User: The target is the bacterial tRNA (N6-threonylcarbamoyladenosine(37)-N6)-methyltransferase TrmO.

Target sequence: MKFILKPIGIIHTSLTDKHNSPIQSSRSDIAGTIEVFPQYMEGLDGIEAFSHIYLLYRFHQVDQEVALKVKPFLDDQEHGVFATRYPNRPNPLGFSVVQLTGRQANLLEFKGADMLDGTPLLDIKPYIPEFDVFSVSKSGWFTNRKMP

Starting minibinder sequence: SEEREIEAEYRRELRREAARFGYRQAKRKGYTRKQLMAVHAFINMLRHHPKGSPVAENHYEYVSKFLTPEQLEEIERDFQRFKRRFEREFRRRQ

Here is the predicted structure of the unmutated complex.
């Protein structure tokens, strides 16, 4: 089975080197700009009512070699890639929750950049805590992670 | 670094002033709301993409639904003049 995802825009940030990028968007105050291609601009109507949005994007500077077991950045042990957020994976998709700080036509301004400049944007969804936040009893390897 | 802070300030100020430029262009010509949005999208294209790039051509295809080639050429000429003045003034303050 084969299908194609088309980018709906481009994410502009000041991050040009994956080795200097923040680990998670919640740990970042870096500003960025989301350029939504103008044929999709009407899809942004109403977005400004949300303080936070999900960005779904593609890691475009990921190595081509993919392994199904990896050592995530915060742990010394290997785990199955799907039990991690490691970017080098079969479909190198990332997602981030960012703070929406402004809009001008087809541009959105945001805080919380953790992706490289020029990253292809695939989708935007509102962040809705009532849907997305759960109390959990287990967090796997993350419970004993290396703290920065 | 100081260089990163200056670049961030440049981008923030240019974004703001480019939006004001677009609004003034549309107001002076009596453009509709859809034409104003097309002006903004066109200016955003001019700021971010080289001519002839696939993204720039995609923007141009969209905005041409609302603005004539003559109108787009005028906006581009006026924006480049505005941008040169903006850059000169920005450098003077540094």
């Amino acid at each position: 089975m084969k299908f194609i995802l088309k980018p709906i825009g481009i994410i502009h940030t000041s991050l040009t080197d994956k080795h200097n990028s923040p680990i998670q968007s919640s740990r970042s105050d870096i500003a960025g700009t989301i350029e939504v291609f103008p044929q999709y601009m009407e899809g942004l109507d109403g977005i400004e009512a949300f303080s936070h949005i999900y960005l779904l994007y593609r890691f475009h500077q990921v190595d081509q070699e993919v392994a199904l077991k990896v050592k995530p950045f915060l742990d010394d042990q290997e785990h199955g890639v799907f039990a991690t957020r490691y970017p080098n994976r079969p479909n190198p998709l990332g997602f981030s929750v960012v703070q929406l700080t402004g809009r001008q036509a087809n541009l959105l301004e945001f805080k919380g950049a953790d992706m490289l400049d020029g990253t292809p944007l695939l989708d935007i969804k509102p962040y809705i805590p009532e849907f997305d936040v759960f109390s959990v009893s287990k967090s796997g390897w993350f419970t004993n992670r290396k703290m920065p | 670094s100081e260089e990163r802070e200056i670049e961030a300030e440049y981008r923030r100020e240019l974004r703001r002033e480019a939006a004001r430029f677009g609004y003034r262009q549309a107001k002076r010509k009596g453009y509709t709301r859809k034409q104003l949005m097309a002006v903004h999208a066109f200016i955003n294209m001019l700021r971010h993409h080289p001519k002839g790039s696939p993204v720039a051509e995609n923007h141009y295809e969209y905005v041409s639904k609302f603005l004539t080639p003559e109108q787009l050429e005028e906006i581009e000429r006026d924006f480049q003049r505005f941008k040169r003045r903006f850059e000169r003034e920005f450098r003077r303050r540094q």

Expert: Every structure and effect on binding here comes from computation, not experiment.

User: Binder Asn44, in helix 2, hydrogen-bonds to target Gln104 and Asn106 and rests against Leu107. Is Asn44 to Ser predicted to impair binding?

Expert: Yes, predicted binding is severely impaired, and no reliable bound arrangement emerges. Serine is probably too short to reach both partners of the asparagine amide. The starting design remains the running best.

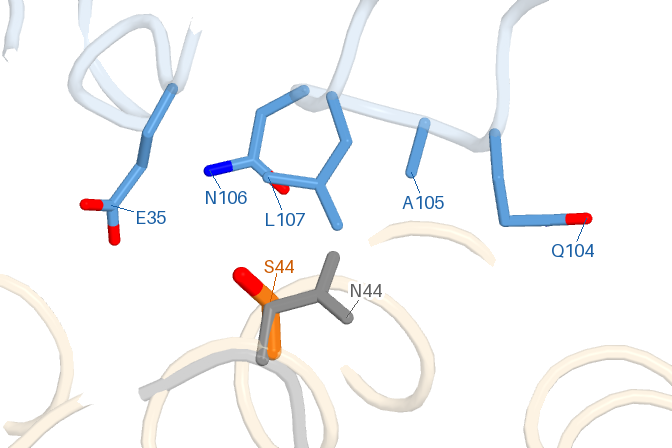
Binder Asn44 to Ser, with the old side chain gray, the new one orange, and target residues including Gln104, Asn106 and Leu107 blue. The close-ups each come from a single predicted structure, whose polar contacts are dashed; the text follows the consensus of the predictions, so the two can differ.

User: In helix 3, binder Asn58 hydrogen-bonds to target Gln39, while binder His59 hydrogen-bonds to target Glu35 and touches Pro38. Do Asn58 to Val and His59 to Asn together make the modelled binder stickier?

Expert: No, it is predicted to be about equally sticky, so neither is kept. Val58 only grazes target Gln39, and Asn59 still meets target Pro38. Both hydrogen bonds disappear, perhaps offset by new contacts of binder Ala41 with target Pro38 and binder His48 with target Leu107.

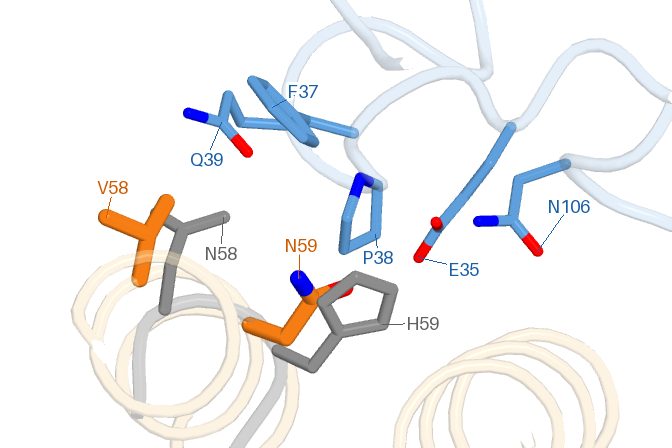
Binder Asn58 to Val and His59 to Asn, near target Glu35, Pro38 and Gln39.

User: Binder Tyr23, in helix 1, makes no lasting contact with the target. True or false: Tyr23 to Arg strengthens predicted binding.

Expert: False; predicted binding is essentially unchanged. Arg23 finds no steady partner either, which probably explains the result, although binder His48 now touches target Leu107. The substitution is set aside.

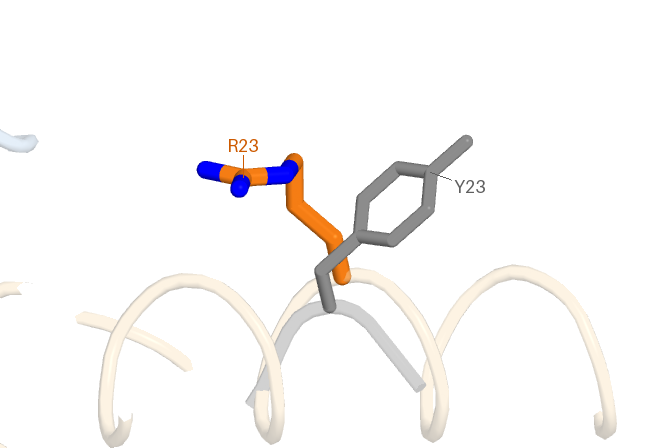
Binder Tyr23 to Arg, with no target residue near enough to draw.

User: Binder Asn44 bridges target Gln104 and Asn106. Tell me whether the Asn44 to Arg variant gains or loses predicted affinity.

Expert: It loses a great deal of predicted affinity, and its placement on the target becomes uncertain. A long, charged side chain probably cannot fit where the compact amide sits. Asn44 stays.

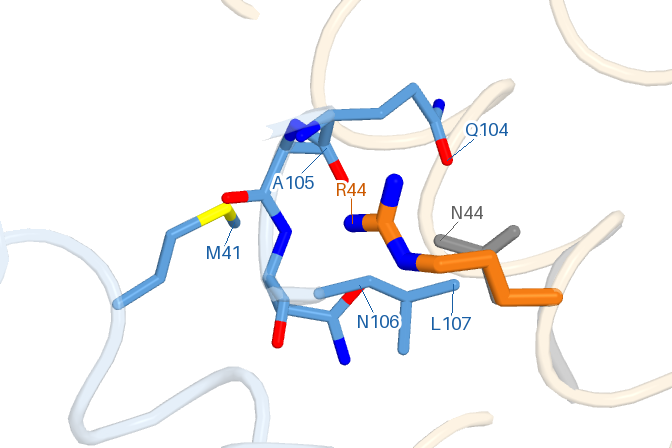
Binder Asn44 to Arg, overlaid on the starting pose beside target Met41, Gln104 and Asn106.

User: Binder His49, in the loop after helix 2, lies against target Glu35 and hydrogen-bonds to it. Would His49 to Gly tighten or loosen the modelled grip?

Expert: Loosen it sharply, the prediction says, leaving no well-defined complex. Glycine removes the side chain that engages the target's carboxylate and may also make the loop more flexible. It is not kept.

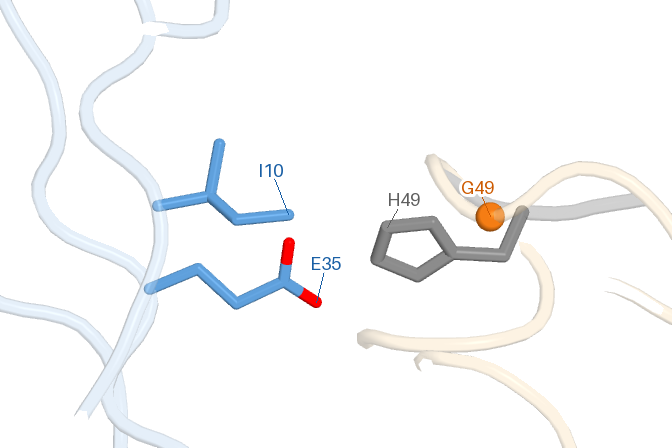
Binder His49 to Gly, near target Ile10 and Glu35.

User: At that same contact with target Glu35, does binder His49 to Ala impair computed binding?

Expert: Yes, computed binding is badly impaired, again without a dependable pose. Alanine lacks glycine's unusual flexibility, so the missing imidazole ring is the likelier cause of both losses. His49 stays.

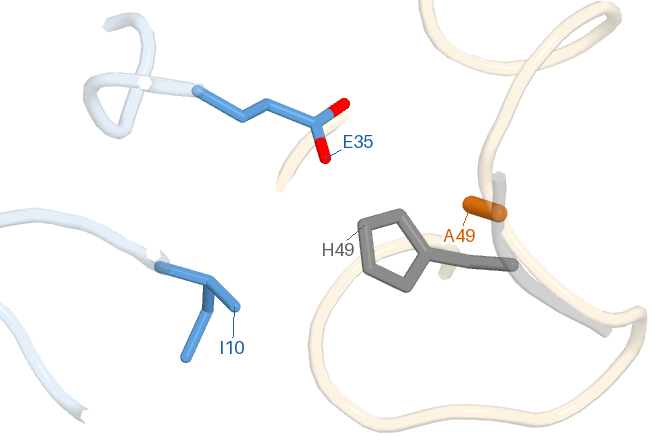
Binder His49 to Ala, near target Ile10 and Glu35.

User: Binder Asn44 hydrogen-bonds to target Gln104 and Asn106, and binder His59 to target Glu35. Do Asn44 to Ile and His59 to Gln make the modelled binder stickier?

Expert: No, it is predicted to be less sticky, and the pair is dropped. The structure is too uncertain to assign contacts. Isoleucine's side chain cannot hydrogen-bond, which may matter, but the two effects cannot be separated.

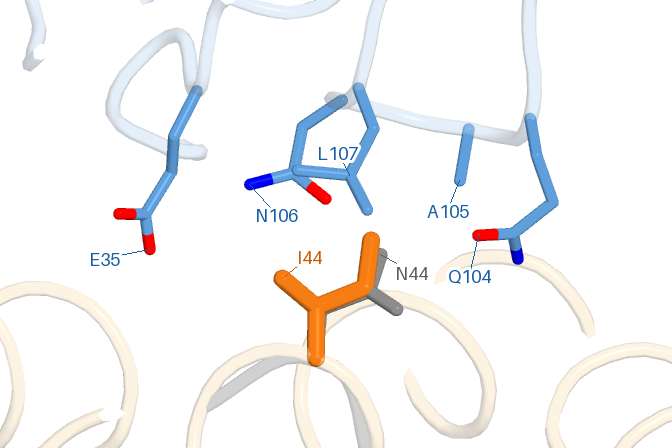
Binder Asn44 to Ile, overlaid on the starting pose near target Gln104, Asn106 and Leu107.

User: Binder Arg15, in helix 1, forms a salt bridge with target Glu109, and binder Asn44 links target Gln104 and Asn106. True or false: Arg15 to Lys with Asn44 to Ser strengthens predicted binding.

Expert: False; predicted binding gets much weaker, with no trustworthy pose. Ser44 alone already causes a large loss, so this design says little about the lysine. Neither is kept.

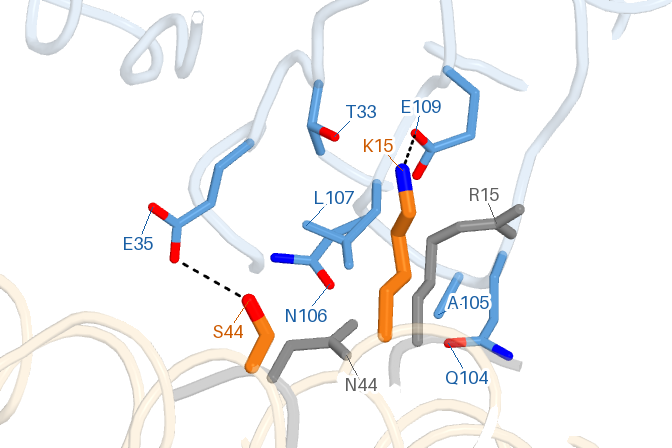
Binder Arg15 to Lys and Asn44 to Ser, near target Gln104, Asn106 and Glu109.

User: Binder His59 touches target Pro38 and hydrogen-bonds to Glu35. Tell me whether the His59 to Lys variant gains or loses computed affinity.

Expert: It loses computed affinity heavily and cannot be placed with confidence. A positive charge near the target's glutamate is apparently not enough, and flexible lysine may fit against the proline less well than a compact, planar group. His59 stays.

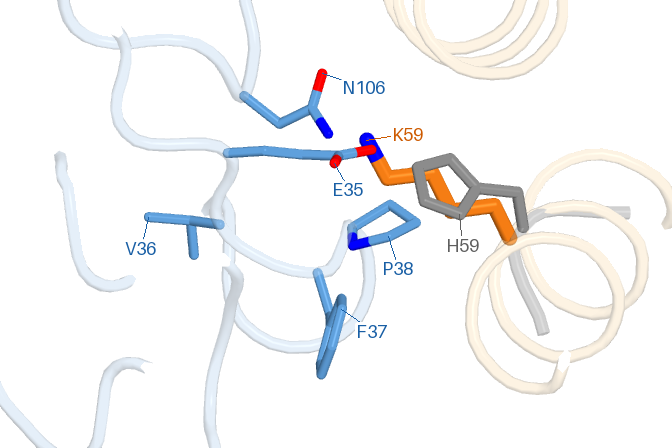
Binder His59 to Lys, overlaid on the starting pose near target Glu35, Phe37 and Pro38.

User: Binder Ala19, in helix 1, sits against target Gln104. Would Ala19 to Val tighten or loosen the predicted grip?

Expert: Loosen it, by prediction, and the bound geometry becomes unclear. Valine branches close to the backbone, so it may crowd this contact or suit the helix less well. The starting design is still the running best.

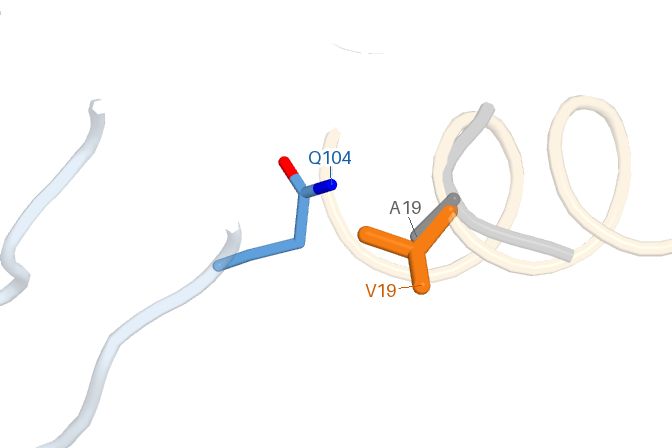
Binder Ala19 to Val, beside target Gln104.

User: Binder His48, in helix 2, leans on target His12. Is His48 to Leu expected to impair binding?

Expert: No, it greatly improves predicted binding, and this design becomes the running best. Leu48 lies against target Glu35. Leucine favors helices and may cover the glutamate's nonpolar stem well, though this change of contact alone hardly explains so large a gain.

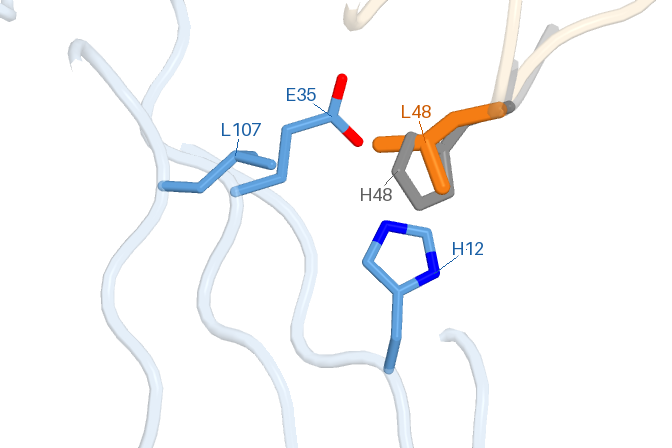
Binder His48 to Leu, near target His12, Glu35 and Leu107.

User: With Leu48 in place, binder Arg47 in helix 2 only brushes target Leu107. True or false: Arg47 to Glu strengthens computed binding.

Expert: False; computed binding is essentially unchanged. Glu47 has no persistent target contact, while binder Arg15 now touches target Leu107. The position seems peripheral enough to tolerate a reversed charge. The running best keeps Arg47.

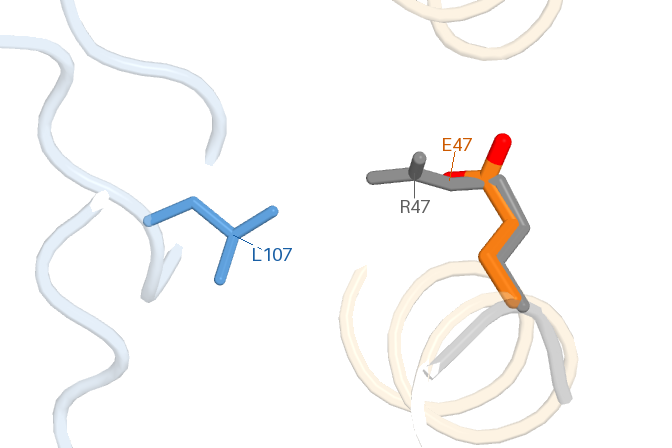
Binder Arg47 to Glu, beside target Leu107.

User: Binder Asn44 still hydrogen-bonds to target Gln104 and Asn106. Tell me whether the Asn44 to Thr variant gains or loses predicted affinity.

Expert: It loses predicted affinity and is dropped. Thr44 touches target Glu35 and Leu107, and binder Leu48 reaches target His12, but both hydrogen bonds are gone. Extra packing apparently cannot replace the amide, consistent with the serine, arginine and isoleucine designs.

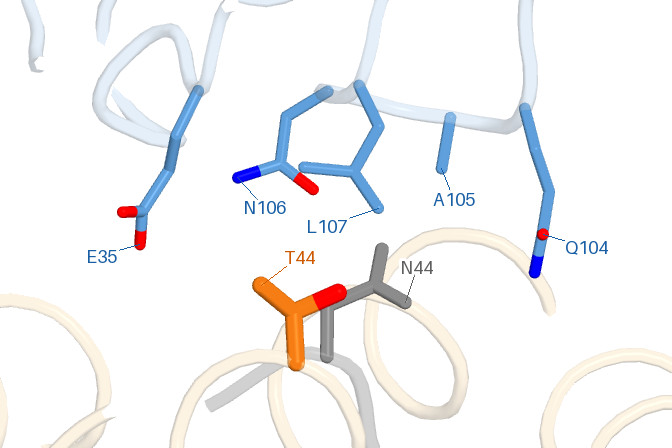
Binder Asn44 to Thr, near target Glu35, Gln104, Asn106 and Leu107.

User: Binder His40, in helix 2, hydrogen-bonds to target Gln104 and contacts Ala105. Does His40 to Ile make the modelled binder stickier?

Expert: Yes, it is predicted to be stickier, so Ile40 joins Leu48 in the running best. Ile40 nestles against target Gln104 and Ala105. Binder Asn44 shifts its hydrogen bond with target Gln104 to that residue's backbone, and binder Arg15 picks up target Thr33. Closer nonpolar packing and the rearranged bond plausibly outweigh the one histidine supplied.

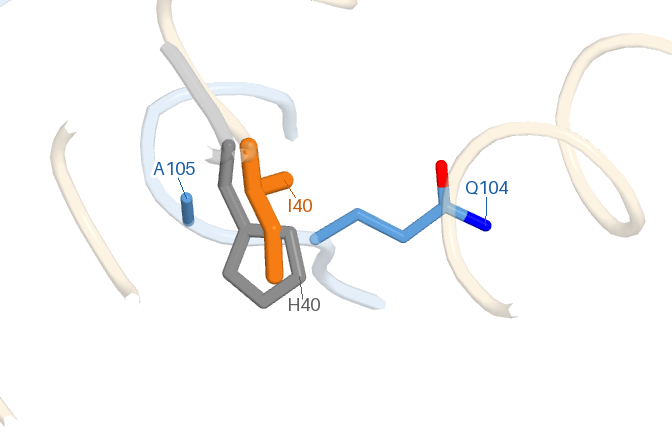
Binder His40 to Ile, beside target Gln104 and Ala105.

User: Binder Arg15 now touches target Thr33 and pairs with Glu109, while binder Val55, in helix 3, rests on target Ile10 and Phe37. Would Arg15 to Phe with Val55 to Ala tighten or loosen the computed grip?

Expert: Loosen it, as computed, so neither is kept. Phe15 contacts target Gln104, Leu107 and Glu109, with a backbone hydrogen bond to Gln104, and binder Leu48 reaches target Leu107. However, the salt bridge is gone and Ala55 has no steady partner. Either loss could be responsible.

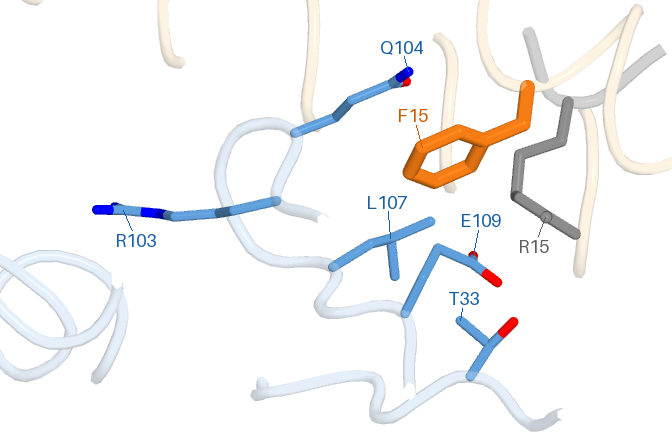
Binder Arg15 to Phe, near target Thr33, Gln104, Leu107 and Glu109.

User: Binder Arg15 pairs with target Glu109, and binder His59 engages target Glu35 and Pro38. Do Arg15 to Lys and His59 to Met impair predicted binding?

Expert: Yes, predicted binding is greatly impaired, and both are dropped. Lys15 keeps the salt bridge but not arginine's packing, and Met59 touches target Pro38 without bonding to Glu35. Binder Met37, Leu48 and Val55 also lose contact with target Met41, Glu35 and Ile10, respectively. This suggests a wider loosening that cannot be assigned to either substitution alone.

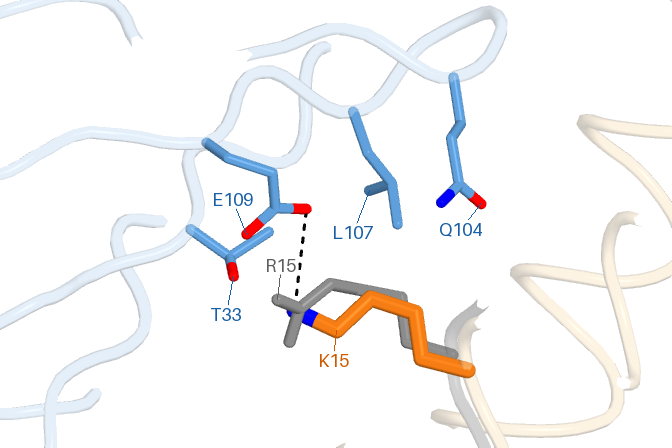
Binder Arg15 to Lys, near target Thr33 and Glu109.

User: Binder Arg15 meets target Thr33 and Glu109, and binder Ala19 meets target Gln104. Do Arg15 to Phe and Ala19 to Gln make the modelled binder stickier?

Expert: No, it is predicted to be less sticky, so the running best stands. Both new residues touch target Gln104 and hydrogen-bond to it, Phe15 through a backbone bond. Binder Leu48 trades target Glu35 for Leu107. Phe15 also touches target Glu109 but cannot pair with its charge, a plausible cost in both phenylalanine designs, though neither isolates it.

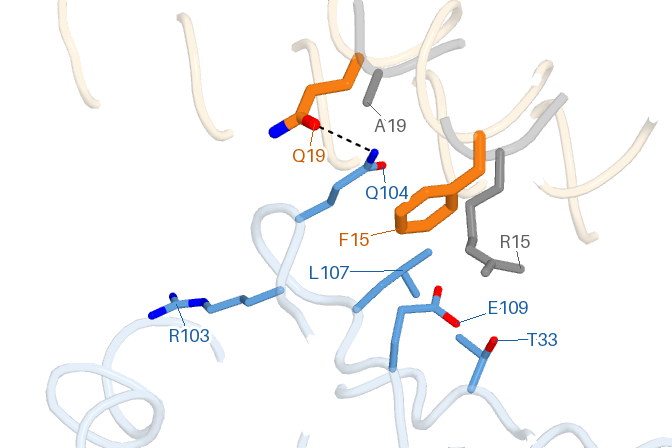
Binder Arg15 to Phe and Ala19 to Gln, near target Gln104, Leu107 and Glu109.

User: Binder Tyr23 still lacks a steady partner, and binder Asn58 hydrogen-bonds to target Gln39. True or false: Tyr23 to Arg with Asn58 to Met strengthens predicted binding.

Expert: True, predicted binding improves, and both enter the running best. Arg23 hydrogen-bonds to target Gln104, while Met58 gives up the bond to target Gln39 and settles against Phe37, an aromatic ring well suited to methionine. Arg23 alone makes little difference in the starting design, but it lacks this bond there, so either substitution or both may contribute.

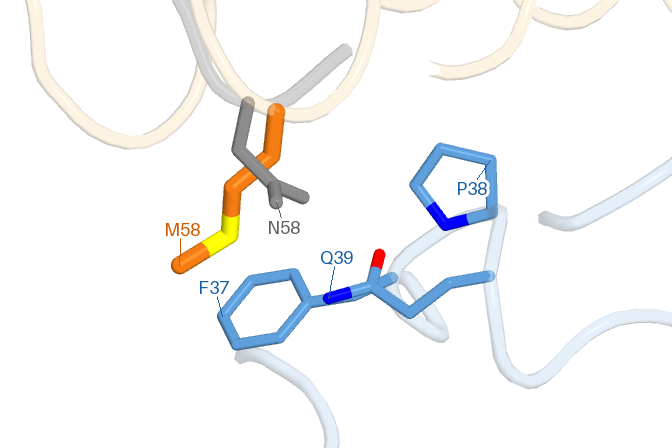
Binder Asn58 to Met, near target Phe37, Pro38 and Gln39.

User: Which design is best overall?

Expert: The one combining Tyr23 to Arg, His40 to Ile, His48 to Leu and Asn58 to Met. It is predicted to bind far better than the start, with a confidently modelled interface.

Its sequence: SEEREIEAEYRRELRREAARFGRRQAKRKGYTRKQLMAVIAFINMLRLHPKGSPVAEMHYEYVSKFLTPEQLEEIERDFQRFKRRFEREFRRRQ

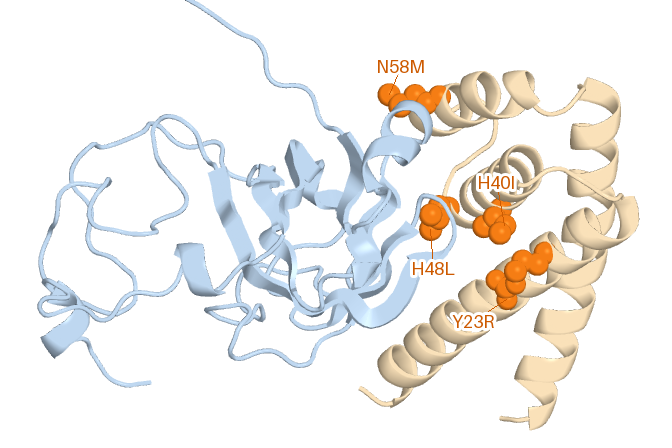
The whole final complex, with the target pale blue, the binder pale orange and the side chains that differ from the start as orange spheres.

User: What does this target want from a binder?

Expert: The predictions favor a precise polar center surrounded by nonpolar packing. At the center, binder Asn44 bonds to target Asn106 and the Gln104 backbone, and binder His49 and His59 engage target Glu35.

Around it, they favor binder Leu48 against target His12 and Glu35, and binder Ile40 against target Gln104 and Ala105. With less direct evidence, they support binder Val55 and Met58 over target Phe37, binder Arg15 paired with target Glu109, and binder Arg23 reaching target Gln104. Binder Met37 and Tyr62 cover target Met41, and binder Lys34 pairs with target Glu42, but these positions are never varied.

In the binder, the predictions argue against replacing Asn44, trimming His49, putting valine at position 19 or putting lysine at position 59. Designs that replace Arg15 also fare worse, although each carries another substitution.